Fitting a nanobody to a Morganella bacteriophage protein

An arginine sits in a loop of this target, a bacteriophage protein from Morganella, offering a long side chain to pack against and a positive tip for hydrogen bonds. Our binder, a 112-residue nanobody, meets it alongside a histidine and several hydrophobic residues. All structures and binding effects here are computed, and none has been checked by experiment.

Target sequence: MKEKLPFIDAGLLRAALALIAAKDDPRPVTKAVHINGEFIESTNGHALVRMKHNANFHHDIVVQFNDPVPDDAEFAEIKVLDDGLCAAVYYREEKEAEFVPFDIAELTRDMETYPDFDIFLKGEFVKNALPPVSAKYLALPYLMFGAGVVDATCTEDGKAVLFNMGPLTNEIYGDPQLVAMAVMPEYFDVCRAACEEGMGDE

Starting nanobody: EVQLVESGGGLVQAGGSLRLSCVASGIIDYNNALAWYRQPPGNERDWVATIDYIFSSYADSVKGRFTVSRDNAKNTLYLQMNSLEPEDTATYYCWDMDLDIWGQGTLVTVSS

The predicted pose of the binder on its target:
């Protein structure tokens, strides 16, 4: 049993935000991170991630990060104030595992209902032939976690792909459950035909 | 080439309901995000609602009154508009956000 962290590992927040950045979307939920007592979650509407944070955090909030998480932040203290204001206080190592606050950012709290990821994550994922997946979502394990080698499983109907990272990545990022929606094989064929037609018009 | 065609617009009294349809002429990936936008007379296009496979979302001004849905078997996107107000008067457009394809629009007029 791992000892609880005093604050949220900032790397988890950077990973959640990296998923959001993979697609520009006007919906507020796709710009926000969901943080509750157990998980950090994000989605851009085509992919979703759930990570265990193992931190001493006892709220349930949906927040937008107005600024990037600082690269040198090790931990983030997510403050939820009585009037609904939210802020992140960022900590970095100064001396031999001595962590000090060095920056603070206001977070925009989103009061909308966050999507229920259990519907997607409770599904059975099996080792089948991989369906077509958008290249930008194939890149997510690297962009979010720096993962070099990943395995993939999918739903029996081939509509969703679960990426499985190695043990080190899983330890660092709270056993991440990263799912991307597959592209229809028939649609992939249509896109290829359209590109060939358009190239002929150049 | 995929085309999107909106229908169901018209004149309705305040408090009334309308259902808009947007039909695709070809194959649309069922995972594509589909959206409704509206352009009030003399104004810019405003986002109304978006639906994808994971969830749907709404602009604050229509939340609780409008419902977006899709029927993948019919390649059709719907917008159910209830409790219509004069400020809902606009040309409504459907948009496939992943293909970046817009429909021609359908006019909705809500009278007092």
């Amino acid at each position: 049993m791992k000892e609880k962290l005093p604050f949220i590992d900032a790397g988890l927040l950077r990973a959640a935000l990296a998923l959001i950045a993979a697609k520009d979307d006007p919906r507020p939920v796709t710009k926000a991170v969901h943080i509750n007592g157990e998980f950090i979650e994000s989605t851009n509407g085509h992919a979703l991630v759930r990570m265990k944070h193992n931190a001493n955090f006892h709220h349930d909030i949906v927040v937008q990060f107005n600024d990037p998480v600082p690269d040198d932040a090790e931990f983030a203290e997510i403050k939820v104030l009585d009037d609904g204001l939210c802020a992140a206080v960022y900590y970095r190592e100064e001396k031999e595992a001595e962590f000090v606050p060095f920056d603070i950012a206001e977070l925009t709290r989103d009061m909308e209902t966050y999507p229920d990821f259990d519907i997607f994550l409770k599904g059975e994922f099996v080792k089948n032939a991989l369906p077509p997946v958008s290249a930008k979502y194939l890149a997510l394990p690297y962009l979010m976690f720096g993962a070099g080698v990943v395995d993939a499983t999918c739903t029996e109907d081939g509509k969703a792909v679960l990426f499985n990272m190695g043990p080190l990545t899983n330890e660092i990022y709270g056993d991440p459950q990263l799912v991307a929606m597959a592209v229809m094989p028939e649609y992939f064929d249509v896109c290829r035909a359209a590109c060939e037609e358009g190239m002929g018009d150049e | 080439e995929v085309q999107l065609v909106e229908s169901g617009g018209g004149l309705v009294q305040a408090g009334g309901s309308l259902r808009l349809s947007c039909v695709a002429s070809g194959i649309i990936d069922y995972n594509n995000a589909l959206a409704w936008y509206r352009q009030p007379p003399g104004n810019e296009r405003d986002w109304v609602a978006t639906i994808d496979y994971i969830f749907s979302s709404y602009a604050d001004s229509v939340k609780g009154r409008f419902t977006v849905s899709r029927d993948n078997a019919k390649n059709t996107l719907y917008l159910q508009m209830n409790s219509l107000e004069p400020e809902d008067t606009a040309t409504y457009y459907c948009w496939d956000m992943d293909l970046d394809i817009w429909g021609q629009g359908t006019l909705v007029t809500v009278s007092s």

Numbering runs sequentially along each chain, without an antibody scheme. Every replacement is in the binder, and each design is compared with the parent sequence, meaning the best so far.

1. Q: In CDR1, Asn32 grazes target His46. In CDR2, Ile54 rests on target Gly45, His46 and Phe120, while Phe55 lies against target Arg27, Val29, Thr30 and Pro115. Which way does binding move with Asn32→Gly, Ile54→Leu and Phe55→Gly? A: Sharply downward, by prediction, and no reliable binding arrangement emerges. Glycines remove packing surface and loosen loops, which may explain it, but the replacements cannot be judged separately.

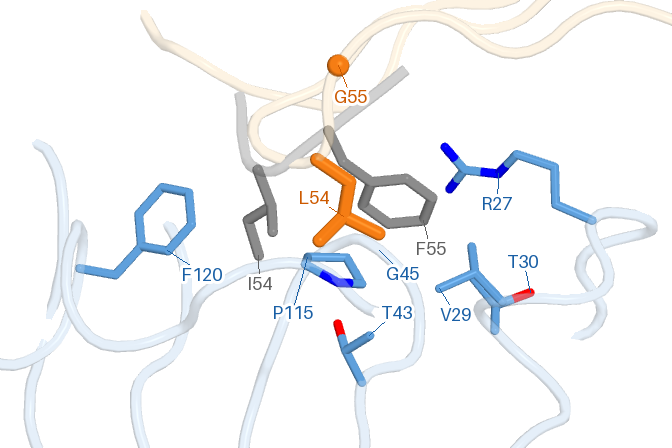
Ile54→Leu and Phe55→Gly near target Arg27, Val29 and Phe120, with old side chains gray, new ones orange and target residues blue. These views use one predicted model apiece and draw its polar contacts as dashes; some don't hold up in repeat predictions, and the text doesn't count them.

2. Q: Asp52 in CDR2 forms a salt bridge with target Arg27 and touches target Gly45. Is binding better after Asp52→Ser, or not? A: Better, yes, in the prediction, and this becomes the parent sequence. Ser52 hydrogen-bonds to Arg27, while binder Asn31 trades a bond to the target's Ala182 backbone for another to His46. A small neutral hydroxyl may fit here more easily than a carboxylate, which is costly to strip of water.

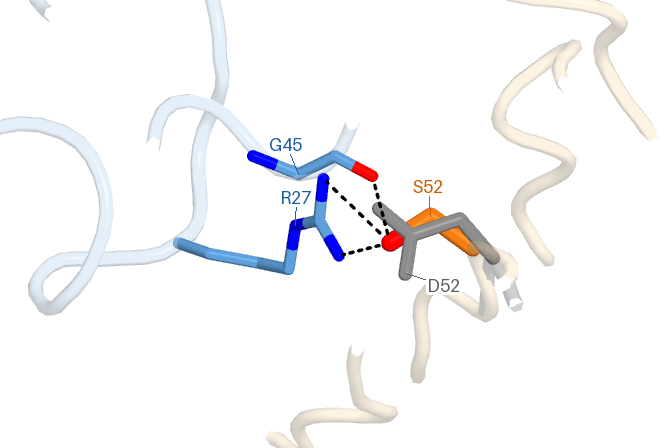
Asp52→Ser beside target Arg27 and Gly45.

3. Q: In CDR1, Asp29 hydrogen-bonds to the target's Met184 backbone and touches its Val183 and Tyr187, while Asn31 bonds to target His46. Ile54 nestles by target Leu48 and Phe120. Is Asp29→Phe with Asn31→Val and Ile54→Val affinity-enhancing, affinity-reducing or neutral? A: Strongly affinity-reducing, as modelled. Both valines still pack against the target, but Phe29 finds no lasting partner, and Val31 bonds to His46 only through its backbone. Losing the polar side chains is a plausible cause.

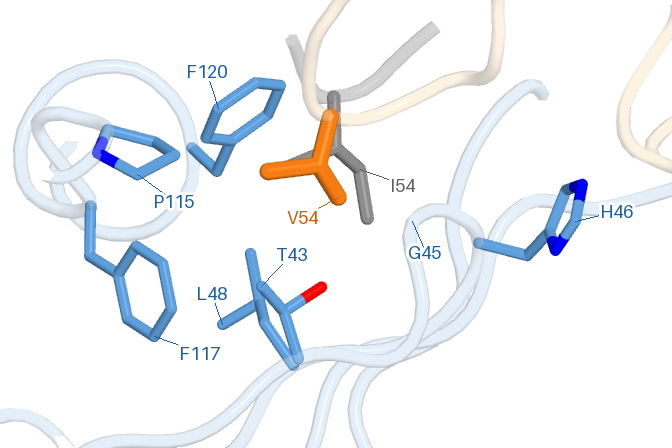
Ile54→Val among target Gly45, His46, Leu48 and Phe120.

4. Q: Tyr30 in CDR1 leans on target Lys159 and Met184, Ile51 in CDR2 brushes target Arg27, and Phe55 covers the patch around Arg27 and Val29. Would you call Tyr30→Phe with Ile51→Leu and Phe55→Met a gain or a loss? A: Seemingly neither; the prediction is a wash, so the parent sequence stays. Phe30 keeps the tyrosine's partners and adds target Ala182, suggesting the hydroxyl is dispensable. Leu51 has no consistent contact, and Met55 covers less of the patch and loses a backbone bond to Arg27.

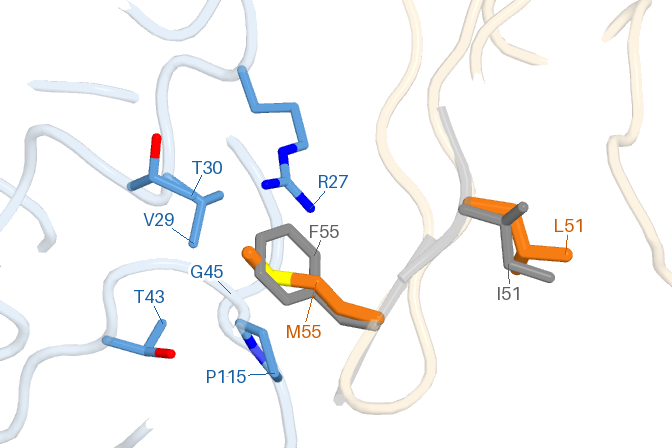
Phe55→Met and Ile51→Leu with target Arg27, Val29 and Pro115.

5. Q: Phe55 bonds through its backbone to target Arg27 and also touches the target's Val29, Thr30, Thr43 and Pro115. Is Phe55→Leu alone an improvement or a regression? A: Neither; it is predicted to perform on par and is set aside. Leu55 gives up the threonines but keeps the other partners and the backbone bond. This position apparently does not need an aromatic ring.

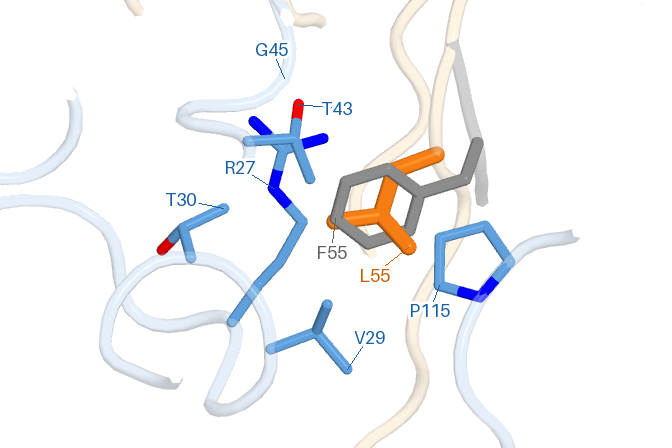
Phe55→Leu against target Arg27, Val29, Thr30 and Pro115.

6. Q: Ser52 hydrogen-bonds to target Arg27. Were the binder to carry Ser52→Ile, how would it fare? A: Likely far worse than the parent sequence, with no dependable docked structure. Isoleucine's side chain cannot hydrogen-bond, and its branched bulk probably crowds a spot that accommodates the polar aspartate and, better still, serine.

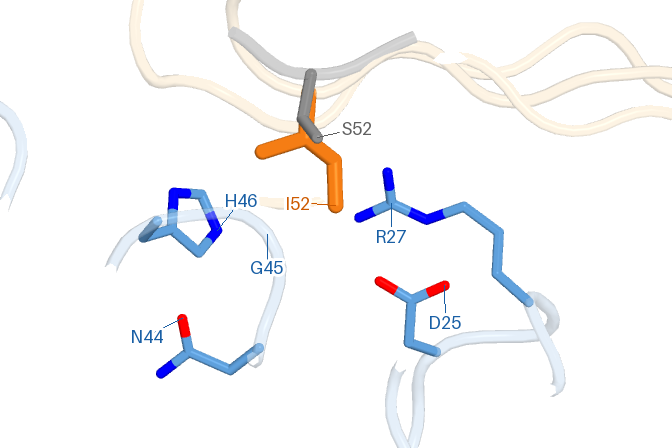
Ser52→Ile overlaid on the parent's pose, near target Asp25, Arg27 and Gly45.

7. Q: Asn32 skims target His46, Ile54 sits against the target's Gly45, His46, Ala47, Leu48 and Phe120, and Ser56 in CDR2 has no regular partner. Which way does binding move with Asn32→Asp, Ile54→Leu and Ser56→Thr? A: Upward, by prediction, and all three enter the parent sequence. Leu54 exchanges Ala47 for target Met181, Asp32 still only skims His46, and Thr56 remains unengaged. Leucine may fit the hydrophobic patch better, though its share is not isolated. Its presence in design 1 suggests that the glycines caused the trouble there.

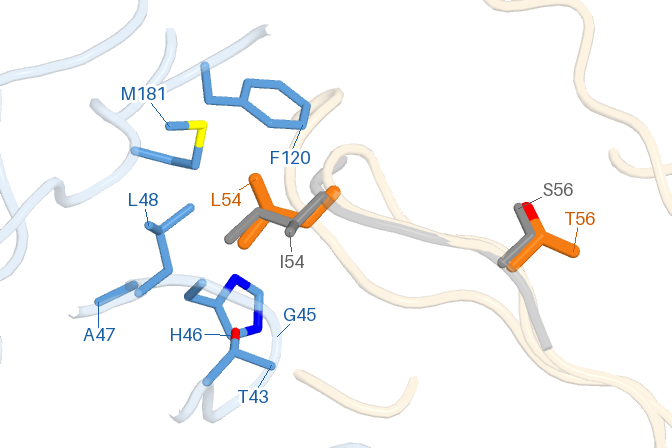
Ile54→Leu and Ser56→Thr with target His46, Leu48, Phe120 and Met181.

8. Q: Ile28 in CDR1 just reaches target Met184, Leu54 occupies the patch by target Leu48 and Phe120, and Met97 in CDR3 rests on target Asp25 and Pro26. Is binding better after Ile28→Tyr, Leu54→Arg and Met97→Arg, or not? A: Not. It is predicted to be much worse, and no convincing complex forms. Pushing a charge into the hydrophobic surroundings of position 54 is one likely culprit, although either other replacement could contribute.

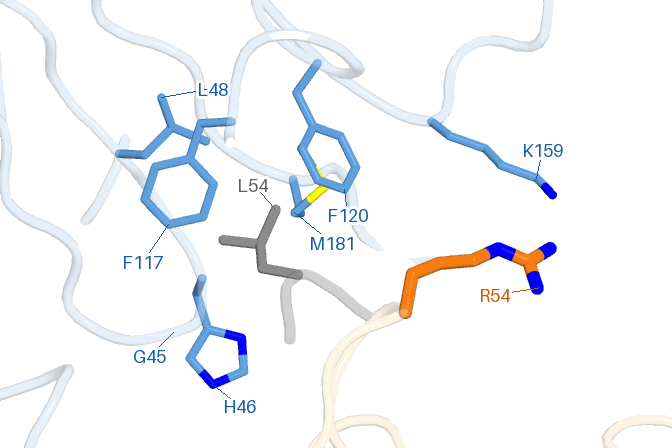
Leu54→Arg overlaid on the parent's pose, among target Leu48, Phe120 and Met181.

9. Q: Tyr30 lies against target Lys159 and Met184. Is Tyr30→Trp affinity-enhancing, affinity-reducing or neutral? A: Neutral, as modelled, leaving the parent sequence unchanged. Trp30 keeps both partners, reaches target Pro185 and hydrogen-bonds to the target's Ala182 backbone. There is evidently room for a larger ring, but the contacts do not explain why it brings no gain.

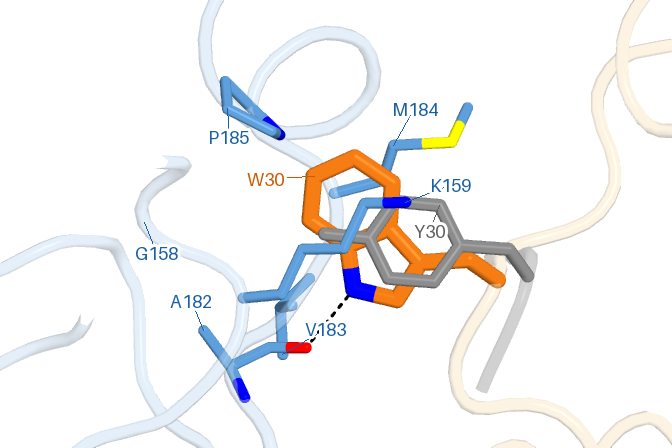
Tyr30→Trp beside target Lys159, Ala182, Met184 and Pro185.

10. Q: Tyr53 in CDR2 presses on target Phe120 and Met181. Would you call Tyr53→Gly a gain or a loss? A: Seemingly neither; predicted binding holds level, and the parent sequence stays. Gly53 hardly reaches Phe120, and binder Phe55 loses its backbone bond to target Arg27. The ring may contribute little, or glycine's backbone freedom may offset its removal.

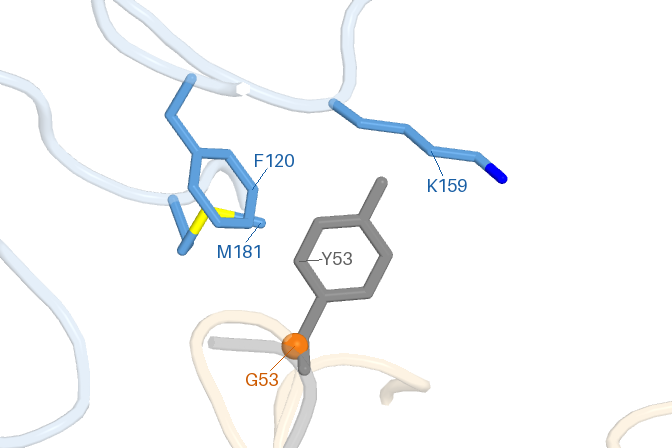
Tyr53→Gly near target Phe120 and Met181.

11. Q: In CDR1, Ile28 brushes target Met184, and Ala33 lightly touches target Arg27 and His46. Ser57 in CDR2 rests on Arg27. Is Ile28→Leu with Ala33→Val and Ser57→Ile an improvement or a regression? A: A large predicted regression, with no trustworthy placement on the target. Two small residues beside Arg27 become larger and branched, so crowding is plausible, though a role for Leu28 cannot be excluded.

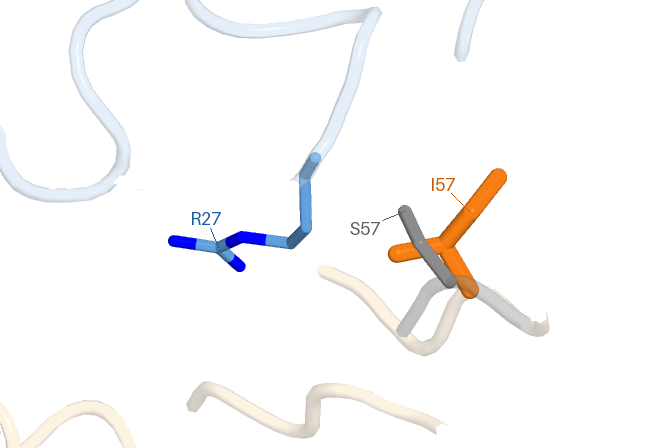
Ser57→Ile overlaid on the parent's pose, beside target Arg27.

12. Q: Ile28 makes only glancing contact with target Met184. Asn31 hydrogen-bonds to target His46 and the Ala182 backbone, and Tyr53 touches target Phe120 and Met181. Were the binder to carry Ile28→Leu, Asn31→Ser and Tyr53→Ser, how would it fare? A: Likely much worse, and the model settles on no clear arrangement. Since Tyr53 can be spared, suspicion leans toward the CDR1 replacements. Serine may be too short to do the asparagine's job, and Leu28 also appears in design 11.

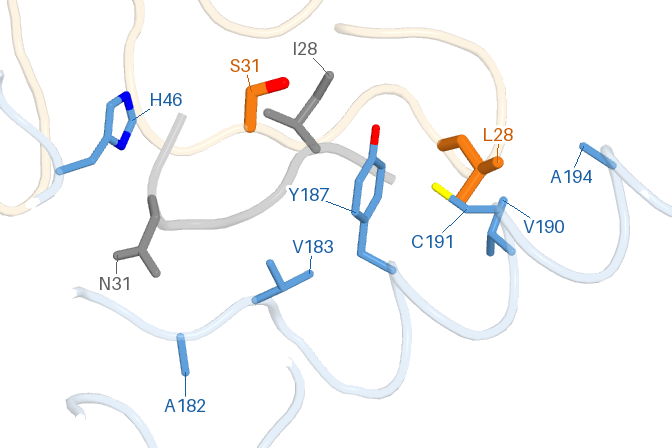
Asn31→Ser and Ile28→Leu overlaid on the parent's pose, near target His46, Ala182 and Tyr187.

13. Q: Asp29 bonds to the target's Met184 backbone, while Tyr53 and Leu54 both touch target Phe120 and Met181. Which way does binding move with Asp29→Phe, Tyr53→Val and Leu54→Ile? A: Downward, by prediction. Val53 retains only Met181, and Ile54 keeps all of leucine's partners. Phe29 again makes no stable contact, as in design 3, which points toward the lost aspartate without proving it responsible.

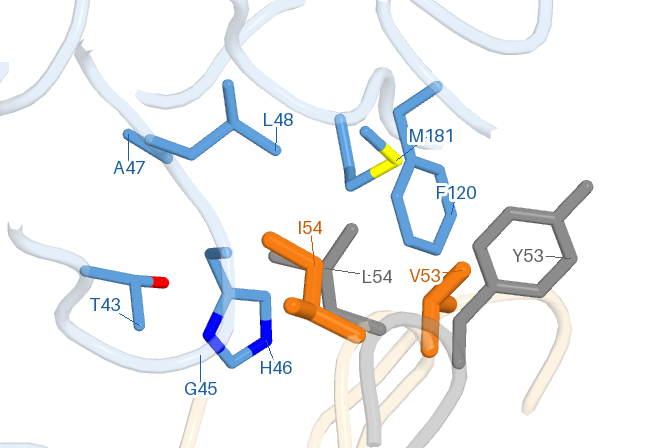
Leu54→Ile and Tyr53→Val with target His46, Leu48, Phe120 and Met181.

14. Q: Leu54 is surrounded by target Gly45, His46, Leu48, Phe120 and Met181. Is binding better after Leu54→Met, or not? A: Not better; it is predicted to be about the same, so leucine stays. Met54 touches the same residues, although binder Phe55 loses its backbone bond to target Arg27. A flexible hydrophobic side chain of similar size seems to fill the space equally well.

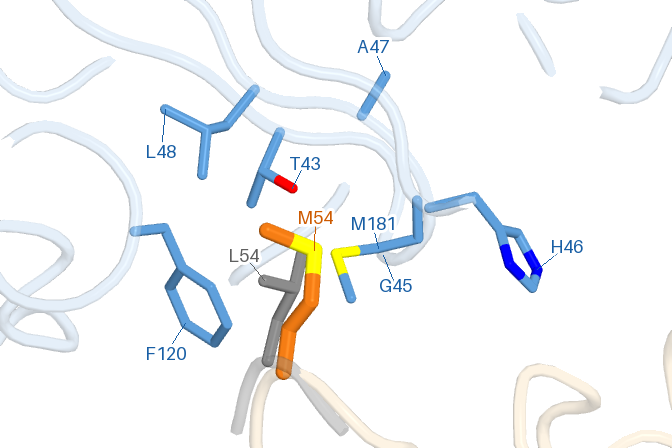
Leu54→Met among target Gly45, His46, Leu48, Phe120 and Met181.

15. Q: Tyr30 rests on target Lys159 and Met184, Phe55 spreads across the patch by target Arg27 and Val29, and Leu99 in CDR3 grazes target Tyr187. Is Tyr30→Gly with Phe55→Leu and Leu99→Ile affinity-enhancing, affinity-reducing or neutral? A: Affinity-reducing, as modelled. Gly30 scarcely meets Met184, Leu55 keeps only Arg27 and Val29, and Ile99 has no persistent partner. Since Phe55→Leu was neutral in an earlier parent sequence, the missing ring at position 30 is the leading suspect.

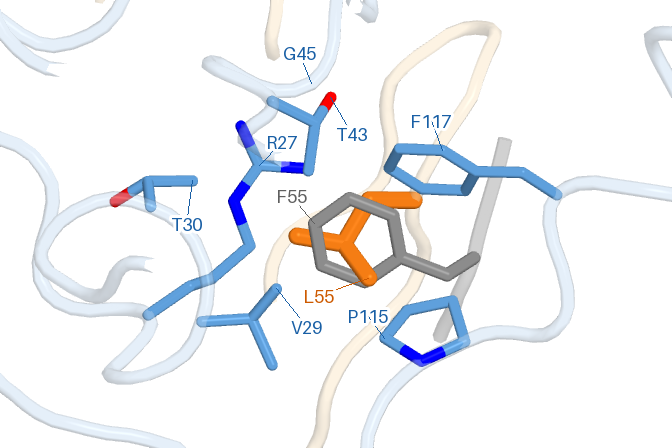
Phe55→Leu near target Arg27, Val29 and Pro115.

16. Q: Tyr30 touches target Lys159 and Met184, Tyr53 meets target Phe120 and Met181, and Phe55 lies over target Arg27, Val29 and their neighbors. Would you call Tyr30→Trp with Tyr53→Gly and Phe55→Leu a gain or a loss? A: Seemingly a gain, by prediction, and all three are kept. Trp30 extends to target Val183 and Pro185, Gly53 makes only faint contact, and Leu55 holds target Arg27, Val29 and Gly45. Binder Ser52 adds a hydrogen bond to the Gly45 backbone, and Asn31 gains one to target His46, while binder Asp98 loses its own. Each replacement was neutral alone, so the benefit may lie in the combination, with a slimmer CDR2 settling in as CDR1 packs more broadly.

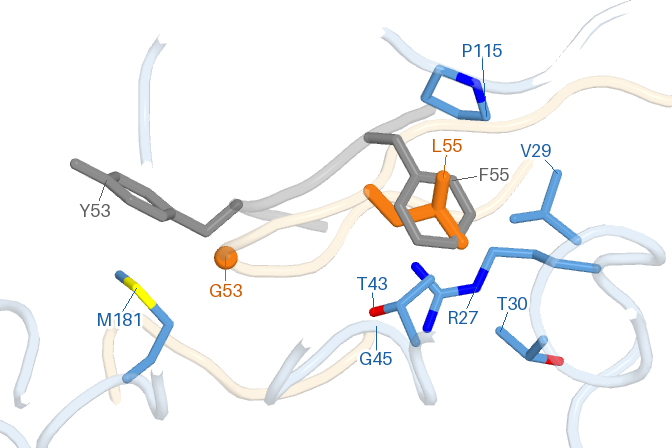
Phe55→Leu and Tyr53→Gly with target Arg27, Val29, Gly45 and Met181.

Design 16 is the best overall, carrying Tyr30→Trp, Asn32→Asp, Asp52→Ser, Tyr53→Gly, Ile54→Leu, Phe55→Leu and Ser56→Thr. It is predicted to bind far better than the starting nanobody, though confidence in its modelled interface is only moderate.

Final nanobody: EVQLVESGGGLVQAGGSLRLSCVASGIIDWNDALAWYRQPPGNERDWVATISGLLTSYADSVKGRFTVSRDNAKNTLYLQMNSLEPEDTATYYCWDMDLDIWGQGTLVTVSS

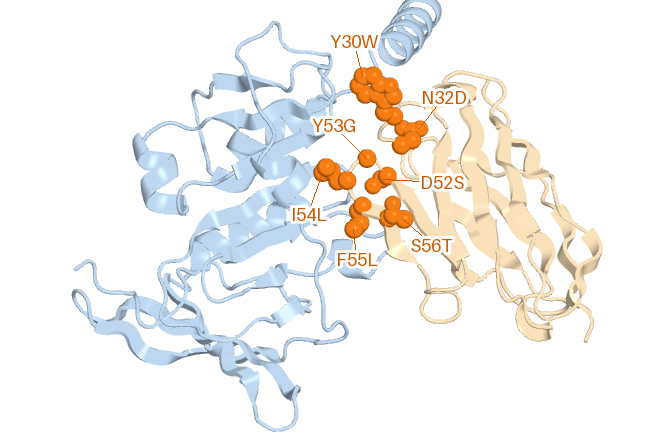
The final complex, with the target pale blue, the binder pale orange and side chains that differ from the start as orange spheres.

So what does this target want? Around its Arg27 and Gly45, the predictions favor a small polar residue at binder position 52, with serine ahead of aspartate and far ahead of isoleucine. Binder Trp47, Thr50 and Ser57 also lie against that arginine, and Met97 covers the neighboring target Asp25 and Pro26. Position 54 suits leucine or methionine against target Leu48, Phe120 and Met181. Position 55 accepts several sizable hydrophobic residues, with leucine favored in combination with Gly53 and Trp30.

In CDR1, the predictions favor an aromatic ring at position 30 against target Lys159 and Met184. They also favor keeping Asp29 and Asn31 for their hydrogen bonds to the target's Met184 backbone and His46, while binder Ile27 packs against target Tyr187 and Val190.

The clearest thing to avoid is branched hydrophobic bulk at position 52. With less certainty, because these replacements come in groups, the predictions also disfavor glycine at 30 or 55, a charge at 54, larger residues at 33 and 57, and replacing Ile28, Asp29 or Asn31.